The starting design is an antibody Fv that sits against a helical stretch and nearby loops of its target, the UPF0102 protein SACS_1235 from Acetobacteraceae. All structures and outcomes here are computed rather than measured, so every statement about binding is a prediction.

Target sequence: MAYQAGKQAEDAAAEFLARQGYTPLARRLRTPCGEIDLLVANDEWLLAIEVKQRTTLSEARYALSPQQSQRLLRAFAFILETRPDWQRPNTRLDVLVIDKTGRIEQIEDALRLY

Starting design: VH: QVQLVQSGAEVKKPGSSVKVSCKASGGAFSKYGINWVRQAPGQGLEWMGGILIIFDLTNYAQKFQGRVTITADKSTSTAYMELSSLRSEDTAVYYCARPRRKNSFQLSPLDVWGQGTTVTVSS VL: QSVLTQPPSASGTPGQRVTISCSGSSSNIGSLKVNWYQQLPGTAPKLLIYDNNKRPSGVPDRFSGSKSGTSASLAISGLQSEDEADYYCAASDLSSLTGVFGGGIKLTVL

The predicted pose of the binder on its target:
């Protein structure tokens, strides 16, 4: 149940972003600095996506801890440096929060919520 | 045409700090990183650390962790490197350098170099 | 103890081909790209070769780079007196997550 829910949440996040015109570049992308759940792009944006599954969407508004934010930024910086072909004019890290009913909230630029 | 112009030479006493500036002109400062590399007399190049400006994200070589602080000021297109608790072995030429690729710093070839800043640590 | 190892010196005569080596490991040269810097006496380093074998604008084609496994080479054909300089290989290192330089090699043109 929990294993399938994790995969289902990532699939739902990818579909949500595809409907907004983003092309998936990678999923569960491992780096020496950490793992990026989902990396997507359009012509203007490269988005790194942290997928959070919560009982309610309101819990996700507590966002990323400082330590988690640093790990994600370092992982994203690593990707930017090693995959110049993936770069776009604009770069952002977002959080997608998914509840048990499949509802999704996108928290844009989640690293600036402190 | 991008140029990096560094602050002038400094003479420092052991135990003090030095702060070297690196002003960028002719380029998109915030879209690049800045690296700091030093060279002691008669020695090779030594990477000290860098900053990825879009994320305000720094990384330091382990040897300098705790003594070096790298910052950037987007409004003046200027990066800074401060080295504290100076010793005689910190006598060196300190270079700033910009990577060739945007949105990178520590893993990219360094395309543009400052002229170097000589720091002499003596009593 | 330099993460990247270079011989301390090399020499050649004008017109010769000289090859300068750099040895690393799977965490750097084996996995990532190698860059080369030239440093003339009293000057800042200059990017000579990037991404293993690419030349920046203004670098003559007599400079070439290559990599095989965990080793890299810089070749200088048609050696000239102005090529007398220190040469550094460089790469990023996945185990330390930092940039690293070789110890440098002094090239003398006889």
């Amino acid at each position: 149940m929990a294993y399938q829910a994790g995969k289902q949440a990532e699939d739902a996040a990818a579909e949500f972003l595809a409907r907004q015109g983003y092309t998936p570049l990678a999923r569960r992308l491992r780096t020496p600095c950490g793992e990026i759940d989902l990396l997507v792009a359009n012509d203007e944006w490269l988005l790194a996506i942290e997928v959070k599954q919560r009982t309610t969407l309101s819990e996700a508004r507590y966002a990323l801890s400082p330590q988690q934010s640093q790990r994600l930024l370092r992982a994203f910086a690593f990707i930017l440096e090693t995959r110049p072909d993936w770069q776009r004019p604009n770069t952002r890290l977002d959080v997608l929060v998914i509840d048990k009913t499949g509802r999704i909230e996108q928290i844009e630029d989640a690293l600036r919520l402190y | 045409q991008v140029q990096l112009v560094q602050s002038g030479a400094e003479v420092k006493k052991p135990g003090s700090s030095v702060k070297v500036s690196c002003k960028a002109s002719g380029g998109a400062f915030s879209k690049y990183g800045i690296n700091w590399v030093r060279q002691a007399p008669g020695q090779g190049l030594e990477w000290m650390g860098g900053i990825l400006i879009i994320f305000d994200l720094t990384n330091y070589a382990q040897k300098f962790q705790g003594r070096v602080t790298i910052t950037a000021d987007k409004s003046t297109s200027t990066a800074y490197m401060e080295l504290s608790s100076l010793r005689s072995e910190d006598t060196a030429v300190y270079y700033c350098a910009r990577p060739r690729r945007k949105n990178s710093f520590q893993l990219s070839p360094l395309d543009v170099w400052g002229q170097g800043t000589t720091v002499t640590v003596s009593s | 103890q330099s993460v990247l190892t270079q011989p301390p010196s090399a020499s050649g005569t004008p017109g010769q081909r000289v090859t300068i080596s750099c040895s690393g490991s799977s965490s750097n040269i084996g996995s990532l790209k190698v860059n080369w810097y030239q440093q003339l006496p009293g000057t800042a380093p200059k990017l000579l070769i990037y991404d293993n074998n690419k030349r920046p604008s203004g670098v003559p084609d007599r400079f070439s780079g290559s990599k095989s496994g965990t080793s890299a080479s810089l070749a200088i054909s048609g050696l000239q007196s102005e090529d007398e300089a220190d040469y550094y290989c460089a790469a990023s290192d996945l185990s330390s997550l930092t940039g690293v330089f070789g110890g440098g090699i002094k090239l003398t043109v006889l």

Numbering is sequential along each chain and follows no antibody scheme. Binder residues are marked heavy or light, and unmarked residues belong to the target.

CDR-H2 supplies a hydrophobic patch. Heavy F55 lies against L73, F76, L80 and T91, heavy L57 against L73 and R74, and heavy L52 against A77, while the backbone of heavy T58 hydrogen-bonds to R74. CDR-H3 gathers around E81 and reaches P84 and Q87. Light L94 and light L97 rest on F78 and C33, respectively. Each variant is built on, and compared with, the best design so far, called the incumbent.

## Variant 1: heavy L107Y

If the binder is given heavy L107Y, it is predicted to bind about as well as before. The CDR-H3 leucine rests against F78 and E81, whereas tyrosine only grazes E81. The larger ring brings no gain, and the contacts do not explain why the lost packing costs so little. The starting design remains the incumbent.

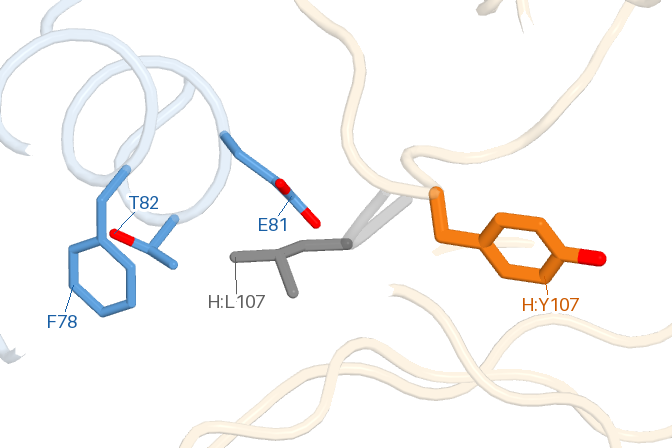
Heavy L107Y, with the old side chain in gray, the new one in orange and target residues F78, E81 and T82 in blue. The close-ups each come from a single predicted structure, whose polar contacts are dashed; the text follows the consensus of the predictions, so the two can differ.

## Variant 2: heavy K102I

The predicted effect of heavy K102I on binding is positive. This CDR-H3 position hydrogen-bonds to Q87 through its backbone with either side chain, but neighboring heavy N103 gains a hydrogen bond to T91. Replacing a flexible, charged lysine with a branched, nonpolar isoleucine may steady the loop in a useful shape. This variant becomes the incumbent.

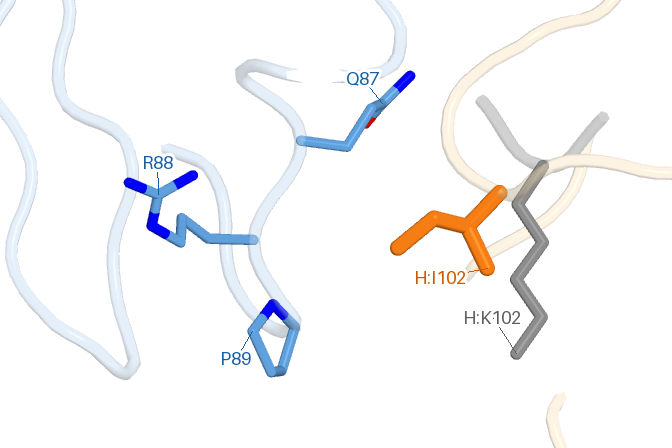
Heavy K102I beside target residues Q87, R88 and P89.

## Variant 3: heavy N59Q

When introduced into the incumbent, heavy N59Q has essentially no effect on predicted binding. The CDR-H2 asparagine hardly reaches R74, and glutamine, one methylene longer, hydrogen-bonds to it. The new bond may only repay the cost of displacing water and ordering a longer side chain. The substitution is not kept.

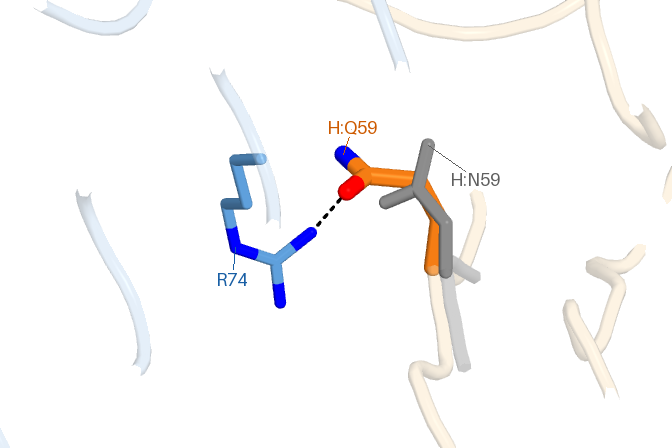
Heavy N59Q with target residue R74.

## Variant 4: heavy F55L

Heavy F55L seems to hurt binding in the model. In the incumbent, the phenylalanine contacts L73, F76 and L80. Leucine keeps L73 and F76 but meets A77 in place of L80. Elsewhere, heavy R101 leaves P84 and heavy I102 loses its backbone bond to Q87. The smaller side chain may seat the binder differently, so hydrophobicity alone appears insufficient. Phenylalanine stays.

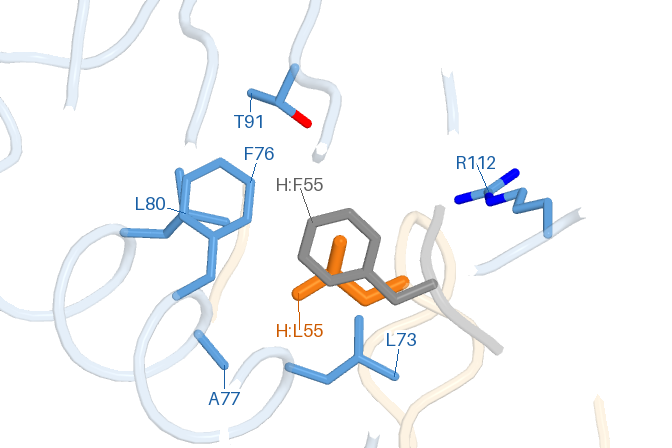
Heavy F55L among target residues L73, F76, A77 and L80.

## Variant 5: heavy S104D

Swap in heavy S104D and the design ends up a far weaker predicted binder. The incumbent's CDR-H3 serine just brushes E81. With aspartate, the complex cannot be modelled reliably, so there are no new contacts to read. Repulsion between the added carboxylate and E81 is a plausible cause. The incumbent stands.

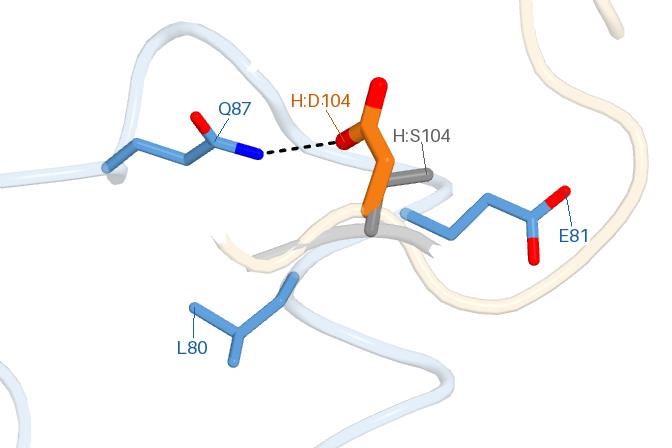
Heavy S104D with target residues L80, E81 and Q87.

## Variant 6: heavy L57D

Given heavy L57D, the binder is expected to bind far worse. Leucine lies against L73 and R74, while the aspartate variant has no dependable placement on the target. An acid near arginine can look attractive, but aspartate is short and costly to remove from water, and it probably cannot replace the nonpolar packing. Leucine is retained.

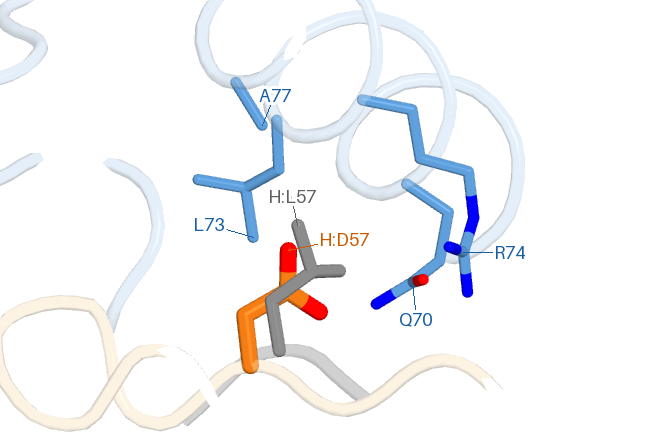
Heavy L57D laid onto the incumbent's pose, with target residues Q70, L73, R74 and A77.

## Variant 7: heavy L57Y

The computed effect of heavy L57Y on binding is negative. Tyrosine preserves the contacts with L73 and R74 and adds A77. However, the backbone bonds from heavy T58 to R74 and from heavy I102 to Q87 disappear, as does the contact of heavy R101 with P84. The bulky ring seems to gain local contact at the expense of the wider fit, and it is not carried forward.

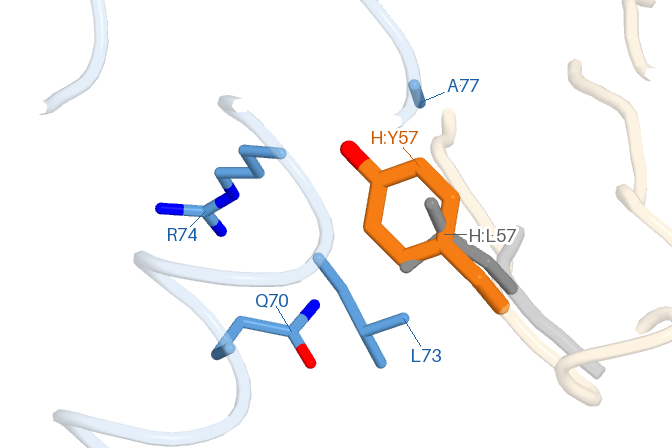
Heavy L57Y beside target residues Q70, L73, R74 and A77.

## Variant 8: heavy F105G

When introduced into CDR-H3, heavy F105G impairs predicted binding. The incumbent's phenylalanine makes only glancing contact with A77 and E81, and glycine forms a backbone hydrogen bond to E81. These contacts do not explain the loss, although glycine's flexibility may make the loop harder to hold in its binding shape. The incumbent is unchanged.

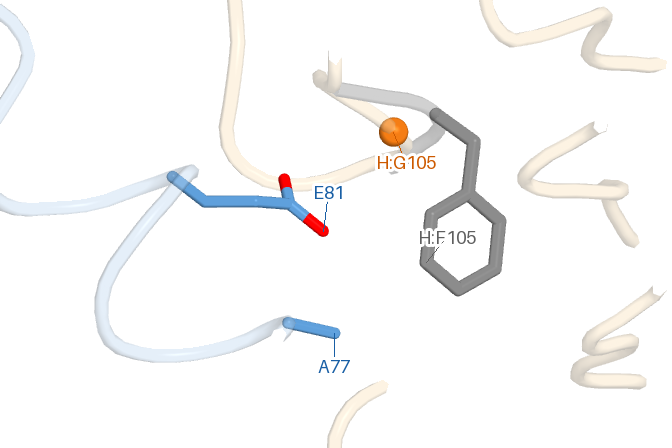
Heavy F105G with target residues A77 and E81.

## Variant 9: heavy F55E

Heavy F55E appears to hurt modelled binding severely. The phenylalanine covers L73, F76 and L80, and with glutamate no trustworthy arrangement of the complex emerges. This nonpolar patch probably offers a carboxylate nothing to compensate for the water it would shed. The substitution is dropped.

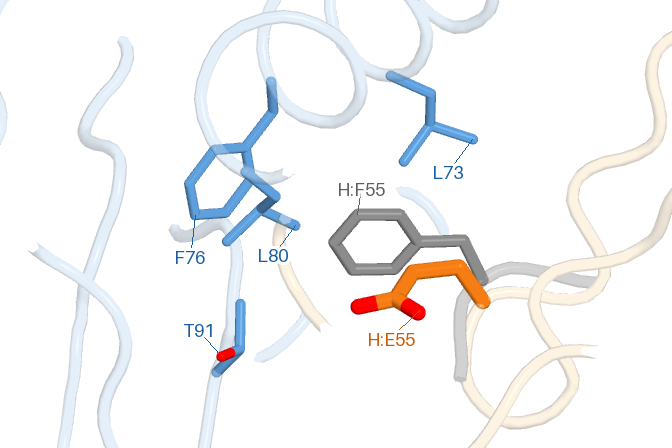
Heavy F55E laid onto the incumbent's pose, with target residues L73, F76, L80 and T91.

## Variant 10: heavy R101F

Swap in heavy R101F and the prediction is a much weaker binder. The CDR-H3 arginine leans on P84, whereas the phenylalanine variant cannot be placed with confidence. Aromatic rings often pack well against proline, so that contact alone does not account for the result. Arginine's charge or flexible reach may matter, and it stays.

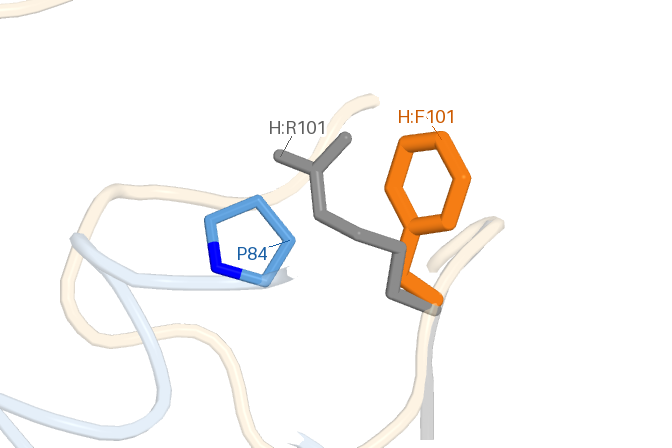
Heavy R101F laid onto the incumbent's pose, with target residue P84.

## Variant 11: heavy S104T

If the binder is given heavy S104T, it is predicted to bind better. Where serine only skims E81, threonine packs against it. The added methyl group plausibly fills a small gap, while the side chain keeps its hydroxyl and avoids the charge that aspartate brings. The new incumbent carries heavy K102I+S104T.

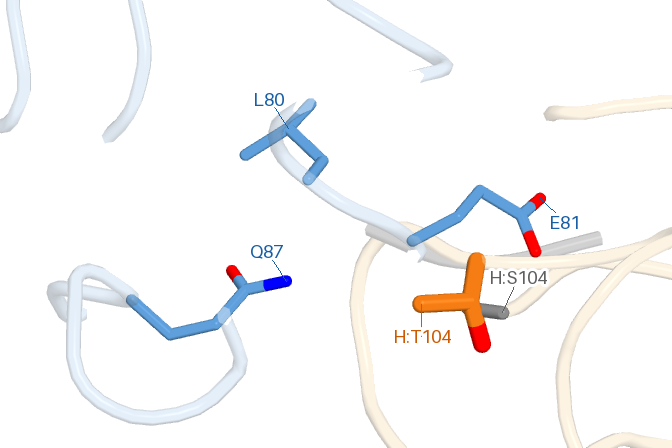
Heavy S104T beside target residues L80, E81 and Q87.

## Variant 12: heavy F55Y

The effect of heavy F55Y on predicted binding is negative. Tyrosine keeps L73 but trades F76 and L80 for L111 and R112. New contacts join heavy R101 to Q87, heavy T104 to L80 and light L32 to T82. Meanwhile, heavy L52 loses A77, heavy I54 loses T91 and heavy I102 loses its backbone bond to Q87. The hydroxyl may be poorly accommodated in the nonpolar patch, displacing the ring. The incumbent keeps phenylalanine.

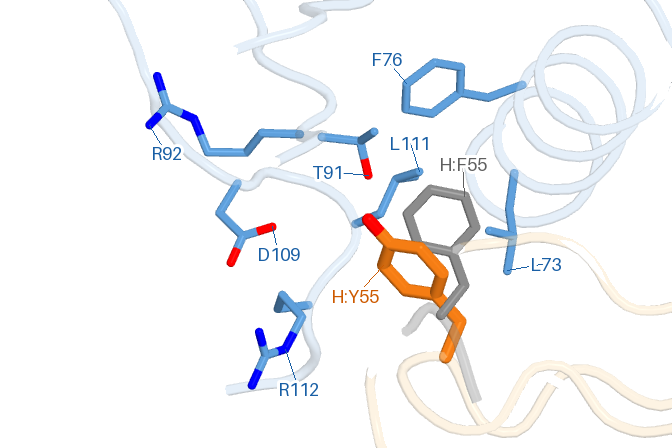
Heavy F55Y among target residues L73, F76, T91, L111 and R112.

## Variant 13: heavy F105K

When introduced into the incumbent, heavy F105K impairs computed binding. The phenylalanine now both packs against E81 and bonds to it through the backbone. With lysine, the binder adopts a different pose, and that backbone bonds to R92 instead. Together with the glycine result, this suggests that the ring helps hold CDR-H3 in position at E81. Lysine is not kept.

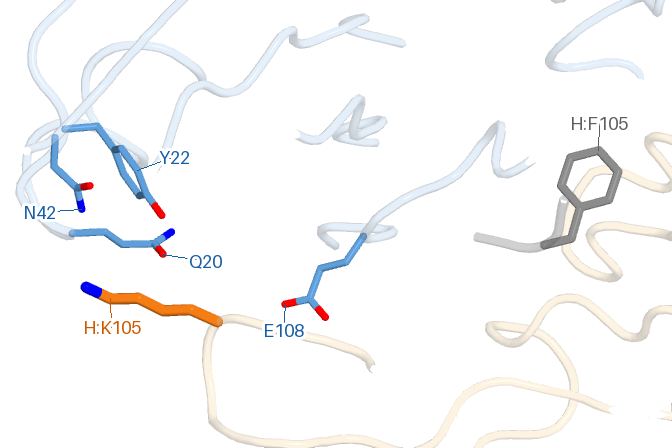
Heavy F105K, with the old binder laid onto the new pose and target residues Q20, Y22, N42 and E108 drawn.

## Variant 14: heavy N103F

Heavy N103F seems to help binding in the model. The CDR-H3 asparagine touches L80 and hydrogen-bonds to Q87 and T91. Phenylalanine gives up those bonds and spreads across L80, P89, N90 and T91. Heavy I102 also gains packing against Q87, although heavy L52 loses A77, heavy I54 loses T91 and heavy F55 loses L80. Burying a broad ring here apparently outweighs these losses, and the substitution is kept.

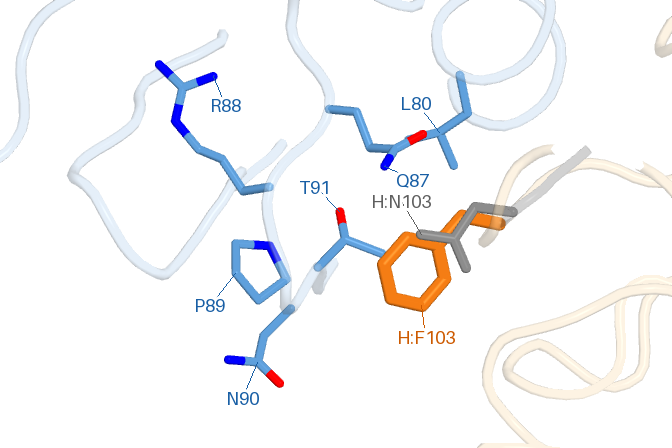
Heavy N103F among target residues L80, Q87, P89, N90 and T91.

## What the predictions favor

The best design overall carries heavy K102I+N103F+S104T. It is predicted to bind far better than the starting design, and its interface is modelled with confidence.

Final design: VH: QVQLVQSGAEVKKPGSSVKVSCKASGGAFSKYGINWVRQAPGQGLEWMGGILIIFDLTNYAQKFQGRVTITADKSTSTAYMELSSLRSEDTAVYYCARPRRIFTFQLSPLDVWGQGTTVTVSS VL: QSVLTQPPSASGTPGQRVTISCSGSSSNIGSLKVNWYQQLPGTAPKLLIYDNNKRPSGVPDRFSGSKSGTSASLAISGLQSEDEADYYCAASDLSSLTGVFGGGIKLTVL

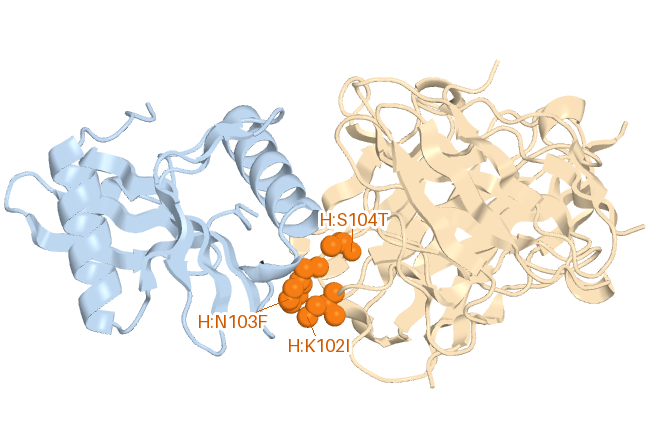
The whole final complex, with the target in pale blue, the binder in pale orange and the side chains of heavy K102I+N103F+S104T as orange spheres.

On the target helix, the predictions favor nonpolar side chains of the proper size: phenylalanine at heavy 55 against L73 and F76, and leucine at heavy 57 against L73 and R74. Heavy T58 bonds to R74, heavy L107 and light L94 cover F78, and light L97 meets C33.

Around E81, they favor a loop that offers backbone hydrogen bonds, here from heavy F105, heavy Q106, heavy L107 and heavy S108, with a neutral threonine at heavy 104 and the ring retained at heavy 105. Farther along the target, they favor arginine at heavy 101 against P84, isoleucine at heavy 102 against Q87 and P89, and phenylalanine at heavy 103 spanning L80 and P89 to T91.

The predictions argue most strongly against acids at heavy 55, 57 or 104 and against phenylalanine at heavy 101. They also disfavor leucine or tyrosine at heavy 55, tyrosine at heavy 57, and glycine or lysine at heavy 105. An added contact is no guarantee of better predicted binding, so each should be weighed against what the rest of the interface gives up.